# Mutating an antibody Fv against ribonuclease P protein

The target was the ribonuclease P protein component from Planctomycetota: MKKNGHPKSARLCAGADFKAVLEHKLFARNGLMTLYAKPNADKKTRFGVSVSSKTASAVGRNRLKRLSREAFRLNRDAVRSNFDYLIIFSPLLSRSKSCDINKLSLKDVRGSFLELLERIYKRIEN

The starting Fv, numbered sequentially along each chain: VH: EVQLVESGGGLVQPGGSLRLSCAASGFDFNEGRIHWVRQAPGKGLEWVASIFAFPPSTSYADSVKGRFTISADTSKNTAYLQMNSLRAEDTAVYYCARGVFMVTKSKRLSLYIDYWGQGTLVTVSS VL: DIQMTQSPSSLSASVGDRVTITCRASQSIGRDLAWYQQKPGKAPKLLIYSASNLASGVPSRFSGSRSGTDFTLTISSLQPEDFATYYCQQTDYYTSTFGQGTKVEIK

Structure prediction before any mutation:
């Protein structure tokens, strides 16, 4: 099954893969999400998204995942190969006064993703 | 076409307060960082503050910490600088500026100011 | 805080001259440095990002380079429209600082 449409793109789908990325402990966080990264040996980029049921309804979770995958896809020129990436949305979003999760746009998610990606890469470079 | 229009400058007494606005058109604040940079008459540029608009993430120069607050309203595409406890040395032209992500061919990702507004003059004088 | 020490504070040069402006960071900043041009009464304009990358629409006579914590802006053949003050900026995520500026005057 060619889910998400790209032979060069790979989803980070297995729970063991999520656990490995989380345990590598290379991450950056803001009020919307945490972005994790882990080098991999495969020279392929993989991308996963996690949204807990505490964050949003099933429809809202699927929307956030779709927005995140689209933000990743549209910014491939900024994304380094040979890493696994994982976005985890903050569970506190469902209680946020400053964030209406149902009104999040692709621009919001993309901006947040690029901010966190820059911070991760600066940690590697420095 | 990108535009940044500052407003709210004027004459204020030491210890007073003033609120600057920066209205943007031609891009969304969600896609980068908004900066305030000031320039005293006949002097160089001094960075003051910056914000990612959503979710908010702020930074301040030491010279203004505790006195100035940067904020943004993404629904109005407008950033603000609330200036309290003003001093004579705060007299300057205040520029609003857009920071965008730029990527080199080696996939270095960082924010750079690529567009500046015209500035608004703040004069702090008894 | 990172200090950016820019030199010279001013210079005079003739049209056609090669002009060099330097900026030194007080600690390592990698390539996180930009150069700006500011003409009197105008807002600054980006020339160089990431130490050596030319911004869109900037003439090829401008170039930037890095050696350790030393950064250089070069104008290979000065033109009349290059009368301006030039600033370096370190662009660290948490804070940002500008150099003191270099005023370029044409003789």
């Amino acid at each position: 099954m060619k889910k998400n449409g790209h032979p060069k793109s790979a989803r980070l789908c297995a729970g063991a893969d999520f656990k490995a990325v989380l345990e590598h402990k290379l991450f950056a966080r803001n009020g919307l999400m945490t972005l994790y990264a882990k080098p991999n040996a495969d020279k392929k980029t993989r991308f996963g998204v996690s949204v807990s049921s505490k964050t949003a309804s099933a429809v809202g979770r699927n929307r956030l995942k779709r927005l995140s995958r689209e933000a990743f896809r549209l910014n491939r020129d900024a994304v380094r190969s040979n890493f696994d990436y994982l976005i985890i949305f903050s569970p506190l979003l469902s209680r946020s006064k400053s964030c209406d999760i149902n009104k999040l746009s692709l621009k919001d998610v993309r901006g947040s993703f690029l901010e966190l990606l820059e911070r991760i890469y600066k940690r590697i470079e420095n | 076409e990108v535009q940044l229009v500052e407003s709210g400058g004027g004459l204020v007494q030491p210890g007073g307060s003033l609120r600057l606005s920066c209205a943007a058109s031609g891009f969304d604040f969600n896609e980068g960082r908004i900066h305030w940079v000031r320039q005293a008459p006949g002097k160089g540029l001094e960075w003051v503050a910056s914000i990612f608009a959503f979710p908010p993430s702020t930074s301040y120069a030491d010279s203004v910490k505790g006195r100035f607050t940067i904020s943004a309203d993404t629904s109005k595409n407008t950033a603000y600088l609330q200036m309290n406890s003003l001093r004579a040395e705060d007299t300057a032209v205040y520029y609003c500026a857009r920071g965008v992500f730029m990527v080199t061919k080696s996939k270095r990702l960082s924010l750079y100011i690529d567009y500046w507004g015209q500035g608004t003059l703040v004069t702090v004088s008894s | 805080d990172i200090q950016m020490t820019q030199s010279p504070s001013s210079l005079s040069a003739s049209v056609g001259d090669r002009v060099t402006i330097t900026c030194r960071a007080s600690q390592s900043i990698g390539r996180d440095l930009a150069w700006y041009q500011q003409k009197p009464g105008k807002a600054p304009k980006l020339l160089i990002y990431s130490a050596s990358n030319l911004a869109s629409g900037v003439p090829s006579r401008f170039s930037g380079s890095r050696s350790g914590t030393d950064f250089t802006l070069t104008i290979s053949s000065l033109q009349p429209e290059d009368f301006a003050t030039y600033y370096c900026q370190q662009t660290d995520y948490y804070t940002s600082t500008f150099g003191q500026g270099t005023k370029v005057e044409i003789k």

All structures and effects described here came from computational prediction, not measurement.

## Trial 1: heavy R to P at position 108, L to V at position 111

In CDR-H3, heavy R108 formed a salt bridge with target E125, and the heavy L111 backbone hydrogen-bonded to target E118. The variant was predicted to bind far more weakly than the starting design and could not be placed confidently. Proline or branched valine may have distorted the loop.

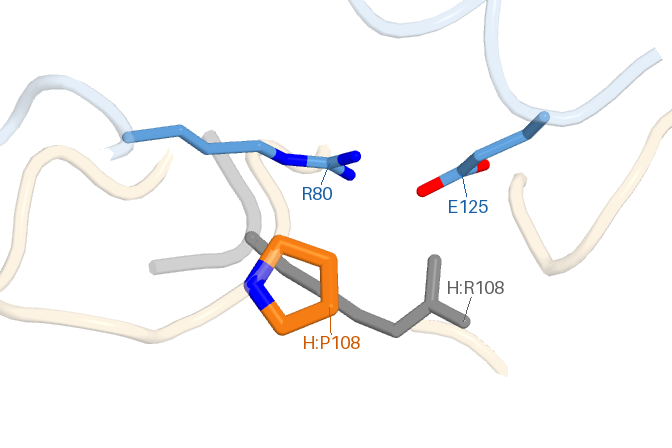
Heavy R to P at position 108 (old side chain gray, new orange), with target R80 and E125 (blue). These views use one predicted model apiece and draw its polar contacts as dashes; the discussion ignores those that don't recur across predictions.

## Trial 2: light Y to W at position 93

Light Y93, in CDR-L3, hydrogen-bonded to target E115 and lay against E115 and R119. Predicted binding was far weaker, with no reliable pose. Tryptophan, larger and lacking a hydroxyl, perhaps could not reproduce that bond.

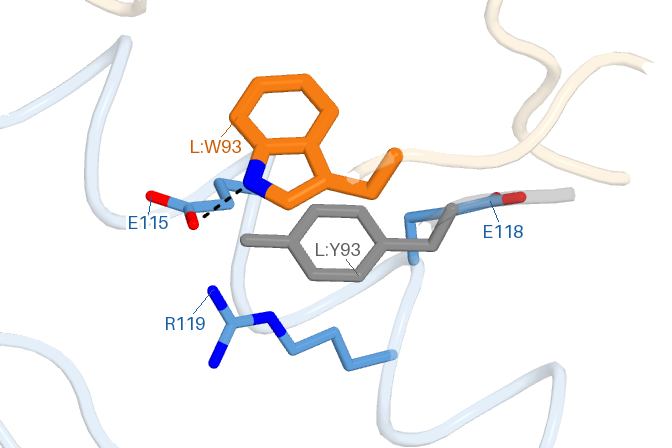
Light Y to W at position 93, with target E115, E118 and R119.

## Trial 3: heavy L to N at position 111, light Y to F at position 93

The original residues hydrogen-bonded to target E118 and E115, respectively. This pair was also predicted to bind far more weakly, with uncertain placement. Both replacements of light Y93 removed its hydroxyl, a plausible but unproven common cause.

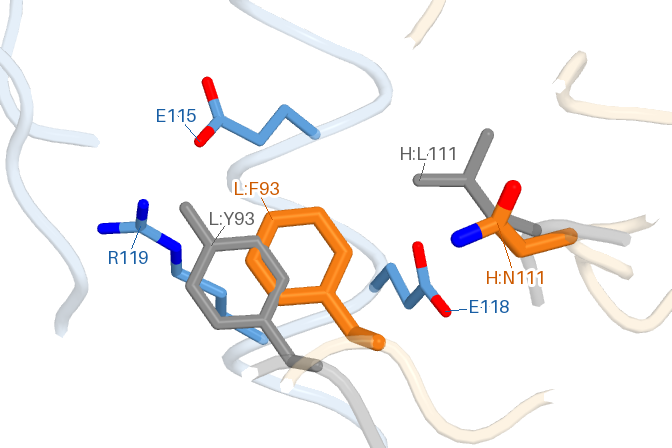
Heavy N111 and light F93 replacing L and Y, with target E115, E118 and R119.

## Trial 4: heavy N to T at position 30, K to E at position 107

Heavy N30, in CDR-H1, touched target K107 and hydrogen-bonded to D108. Heavy K107, in CDR-H3, bonded to the backbone of target R76 and V79 and rested against R80. The mutant was predicted to bind far more weakly and had no dependable pose. Glutamate cannot donate hydrogen bonds to backbone carbonyls, which probably contributed.

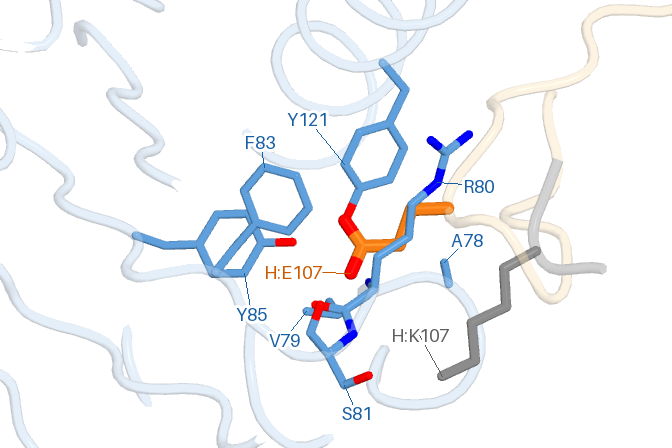
Heavy E107 replacing K, overlaid on the earlier pose near target V79 and R80.

## Trial 5: heavy N to K at position 30, K to H at position 107

The same bonds to target D108, R76 and V79 were involved. Again, modelled binding was far weaker and the contacts unresolved. Histidine may have lacked lysine's reach and charge, while the new lysine may have repelled target K107.

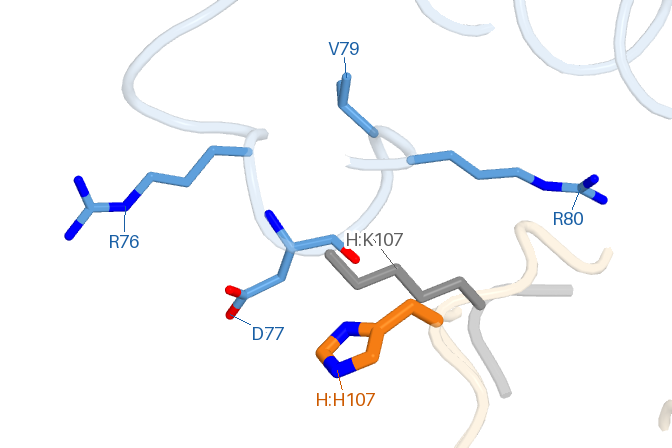
Heavy H107 replacing K, with target R76, D77, V79 and R80.

## Trial 6: light R to Y at position 31

Light R31, in CDR-L1, had no consistent target contact. The mutant was predicted to bind more tightly and became the best design so far. Tyrosine made no lasting contact either, and heavy R108 lost its salt bridge with target E125, so the contacts did not explain the gain.

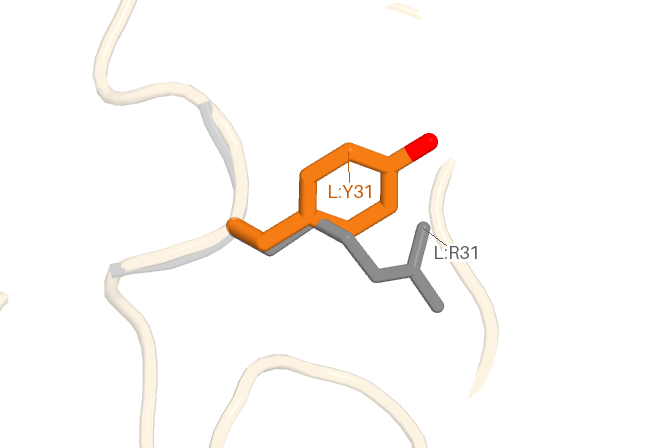
Light Y31 replacing R, with no target residue close enough to draw.

## Trial 7: heavy D to N at position 28, F to V at position 101

Heavy D28 (CDR-H1) formed a salt bridge with target K107, and heavy F101 (CDR-H3) covered target helix residues L114, E115 and E118. Against the best design so far, predicted binding was far weaker. No clear pose emerged; lost charge, lost aromatic surface or both could have been responsible.

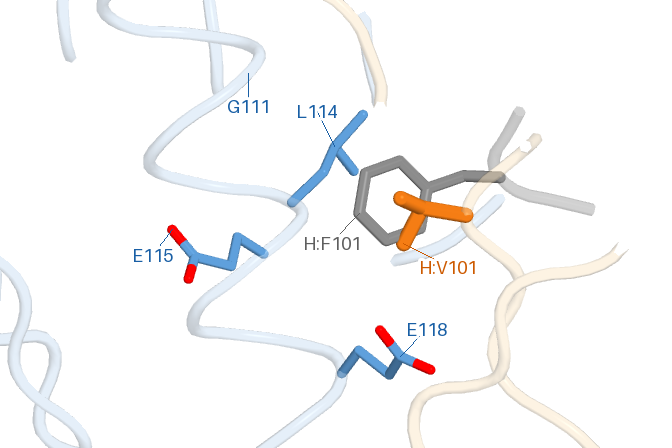
Heavy V101 replacing F, overlaid on the earlier pose near target L114, E115 and E118.

## Trial 8: heavy F to N at position 54, V to I at position 103

Heavy F54 (CDR-H2) sat against target C99, L104 and D108, and heavy V103 (CDR-H3) against target A78. The variant was predicted to bind far more weakly, without a trustworthy pose. Small, polar asparagine probably suited the partly hydrophobic patch poorly, though isoleucine could also have crowded target A78.

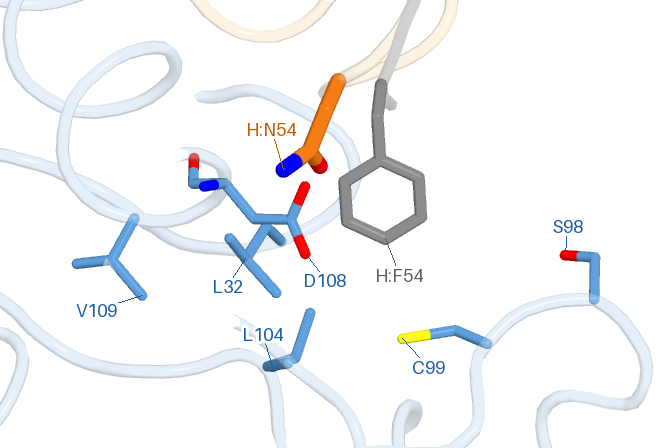
Heavy N54 replacing F, overlaid on the earlier pose near target C99, L104 and D108.

## Trial 9: heavy L to F at position 109, light D to K at position 32

Heavy L109 (CDR-H3) nestled among target A78, L117, E118 and Y121, while light D32 (CDR-L1) paired with target K122. Predicted binding was weaker. The pose shifted, rearranging other contacts: phenylalanine retained only target Y121, and lysine had no stable partner. Excess bulk and repulsion from target K122 were both plausible causes.

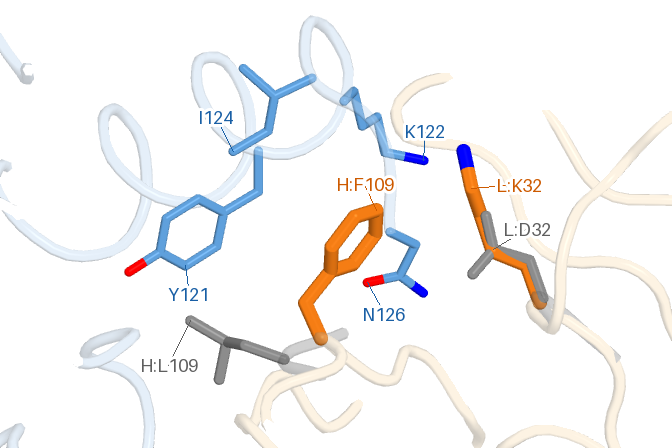
Heavy F109 and light K32 near target Y121 and K122, with the old binder overlaid on the new pose.

## Trial 10: heavy F to L at position 52, L to I at position 109

Heavy F52 (CDR-H2) lay over target G111, S112 and E115, and heavy L109 reached between target A78 and Y121. The pair was predicted to bind far more weakly and could not be positioned reliably. Both replacements were hydrophobic, suggesting that shape mattered at one or both sites.

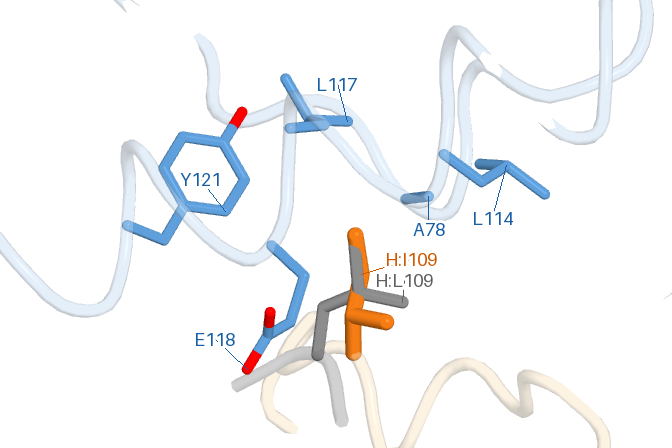
Heavy I109 replacing L, with target A78, L117, E118 and Y121.

## Trial 11: heavy F to L at position 101, L to M at position 111

Heavy F101 contacted target L114, E115 and E118, whereas heavy L111 now only grazed E118. Computed binding was far weaker, with no convincing pose. As in trial 7, losing the flat ring may have hurt, although neither trial isolated it.

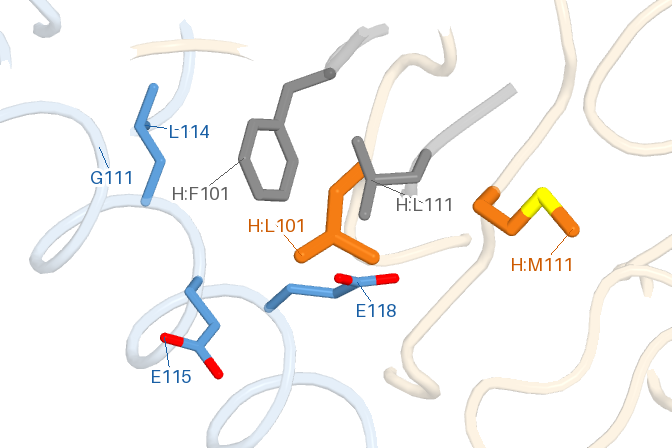
Heavy L101 and M111 replacing F and L, overlaid on the earlier pose near target L114 and E118.

## Trial 12: heavy K to Q at position 107, light Y to W at position 94

Heavy K107 held the target backbone at R76 and V79, and light Y94 (CDR-L3) hydrogen-bonded to target R119. This variant was predicted to bind far more weakly, its placement uncertain. Every replacement of heavy K107 gave up a firm positive charge, a possible explanation, but each accompanied another mutation.

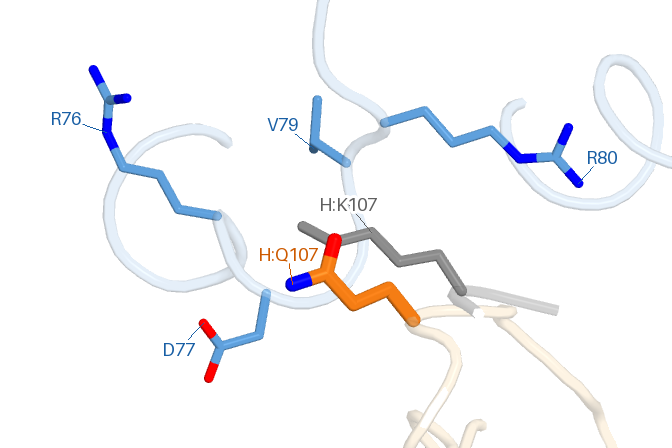
Heavy Q107 replacing K, with target R76, D77, V79 and R80.

## Trial 13: heavy F to W at position 101, R to F at position 108

Heavy F101 rested on the target helix around L114, while heavy R108 only brushed target R80 and E125. Far weaker binding was predicted, and no pose was credible. Tryptophan may have been too bulky, or phenylalanine unsuited to those charged neighbors.

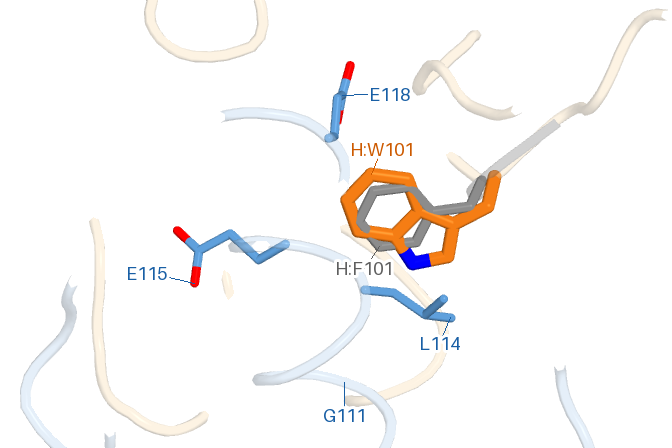
Heavy W101 replacing F, with target G111, L114, E115 and E118.

## Trial 14: heavy F to Y at positions 54 and 101

These rings covered the target patches around L104 and L114, respectively. Predicted binding was essentially unchanged, and the mutations were not kept. Both tyrosines preserved the packing, with heavy Y54 adding a hydrogen bond to the target D100 backbone and heavy Y101 one to target E118. Those bonds perhaps only repaid the cost of shedding water.

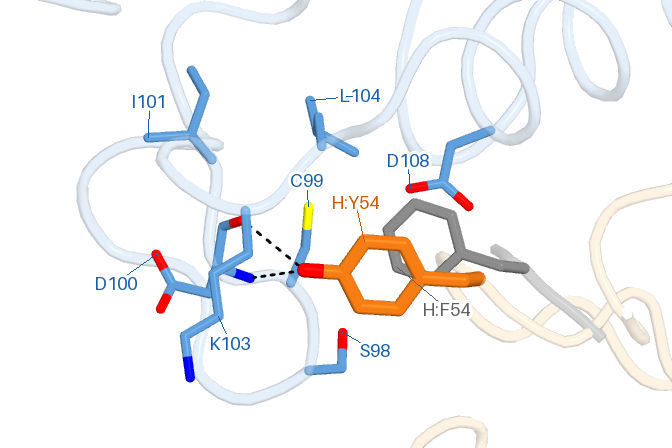
Heavy Y54 replacing F, with target C99, D100, L104 and D108.

## Trial 15: heavy L to N at position 111, light T to N at position 91

Heavy L111 scarcely reached target E118, and light T91 (CDR-L3) had no persistent contact. Predicted to bind more tightly, this became the best design so far. The heavy N111 backbone hydrogen-bonded to target E118, and light N91 grazed target K122. Heavy R33 gained a salt bridge with target E115 and heavy L109 reached target L114, while light Y94 lost its bond to target R119. The loops may have settled more favorably. Heavy N111 had also appeared in trial 3, pointing suspicion there toward light F93.

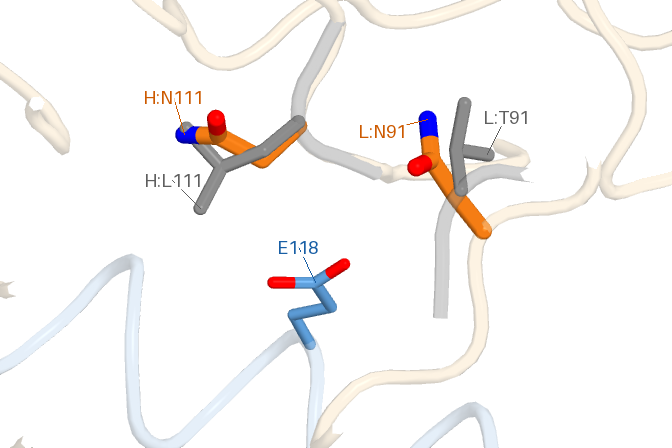
Heavy N111 and light N91 replacing L and T, with target E118.

## Trial 16: heavy F to T at position 52, S to P at position 110

Heavy F52 covered target G111 and E115, and heavy S110 (CDR-H3) hydrogen-bonded to target E118 and K122. The mutant was predicted to bind far more weakly, leaving its contacts unresolved. Threonine removed a ring and proline removed hydrogen-bond donors; either might have sufficed.

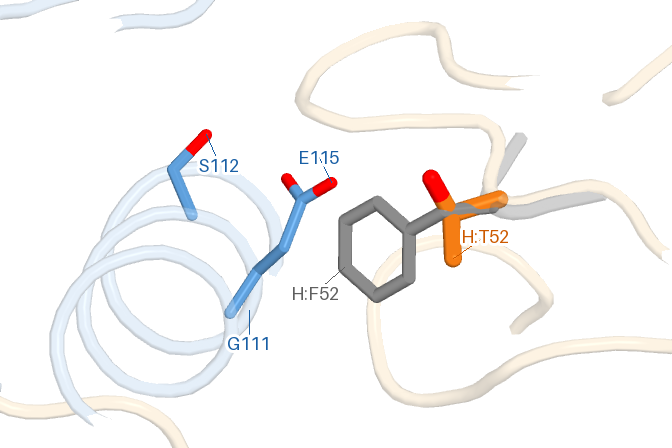
Heavy T52 replacing F, overlaid on the earlier pose near target G111, S112 and E115.

## Trial 17: light D to F at position 92, S to Y at position 96

Neither CDR-L3 residue consistently touched the target. The variant was predicted to bind more tightly, and both mutations were kept. Light F92 lay against target K122 and N126, while light Y96 found no regular partner. Light Y94 took over from Y93 in packing against target R119. The added packing by light F92 plausibly helped, but was not tested alone.

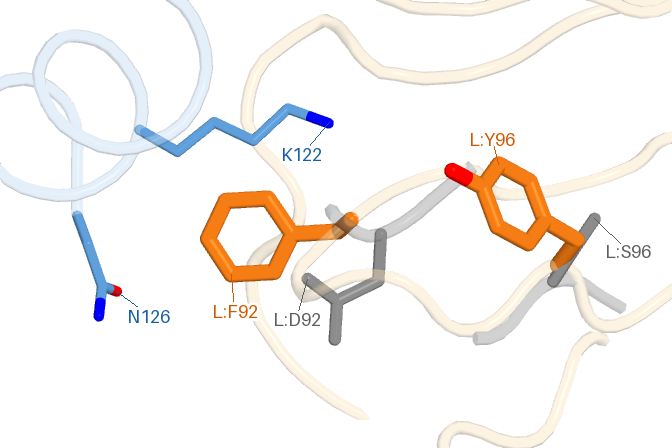
Light F92 and Y96 replacing D and S, with target K122 and N126.

## What the predictions favored

The best design combined heavy N111 with light Y31, N91, F92 and Y96. It had a confidently modelled interface and was predicted to bind far more tightly than the start.

Its sequence: VH: EVQLVESGGGLVQPGGSLRLSCAASGFDFNEGRIHWVRQAPGKGLEWVASIFAFPPSTSYADSVKGRFTISADTSKNTAYLQMNSLRAEDTAVYYCARGVFMVTKSKRLSNYIDYWGQGTLVTVSS VL: DIQMTQSPSSLSASVGDRVTITCRASQSIGYDLAWYQQKPGKAPKLLIYSASNLASGVPSRFSGSRSGTDFTLTISSLQPEDFATYYCQQNFYYTYTFGQGTKVEIK

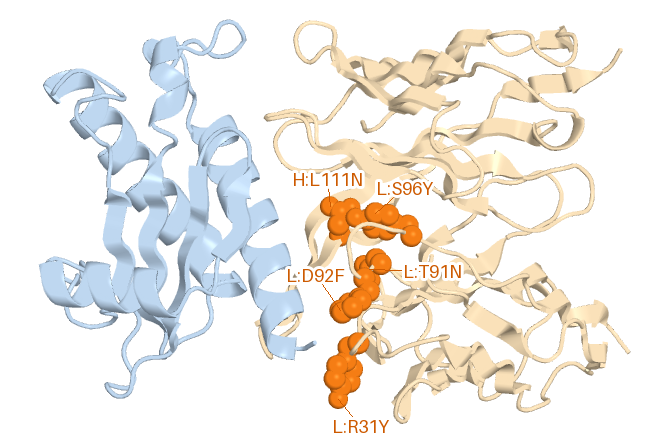
The final complex, with the target pale blue, the binder pale orange and mutated side chains as orange spheres.

The predictions favored preserving the packing core: phenylalanine at heavy 52, phenylalanine or tyrosine at heavy 54 and 101, and leucine at heavy 109. Around it, they favored complementary polar groups: heavy D28 and N30 for target K107 and D108, heavy K107 for the target backbone, heavy S110 for target E118 and K122, and light D32 for target K122. They also favored keeping light Y93, although it was not among the final contacts.

Predicted gains came from positions with little or no target contact. Variants that reversed paired charges, shrank core rings, swapped contacting rings for tryptophan or put proline in CDR-H3 were disfavored, though most carried two mutations, leaving individual blame uncertain.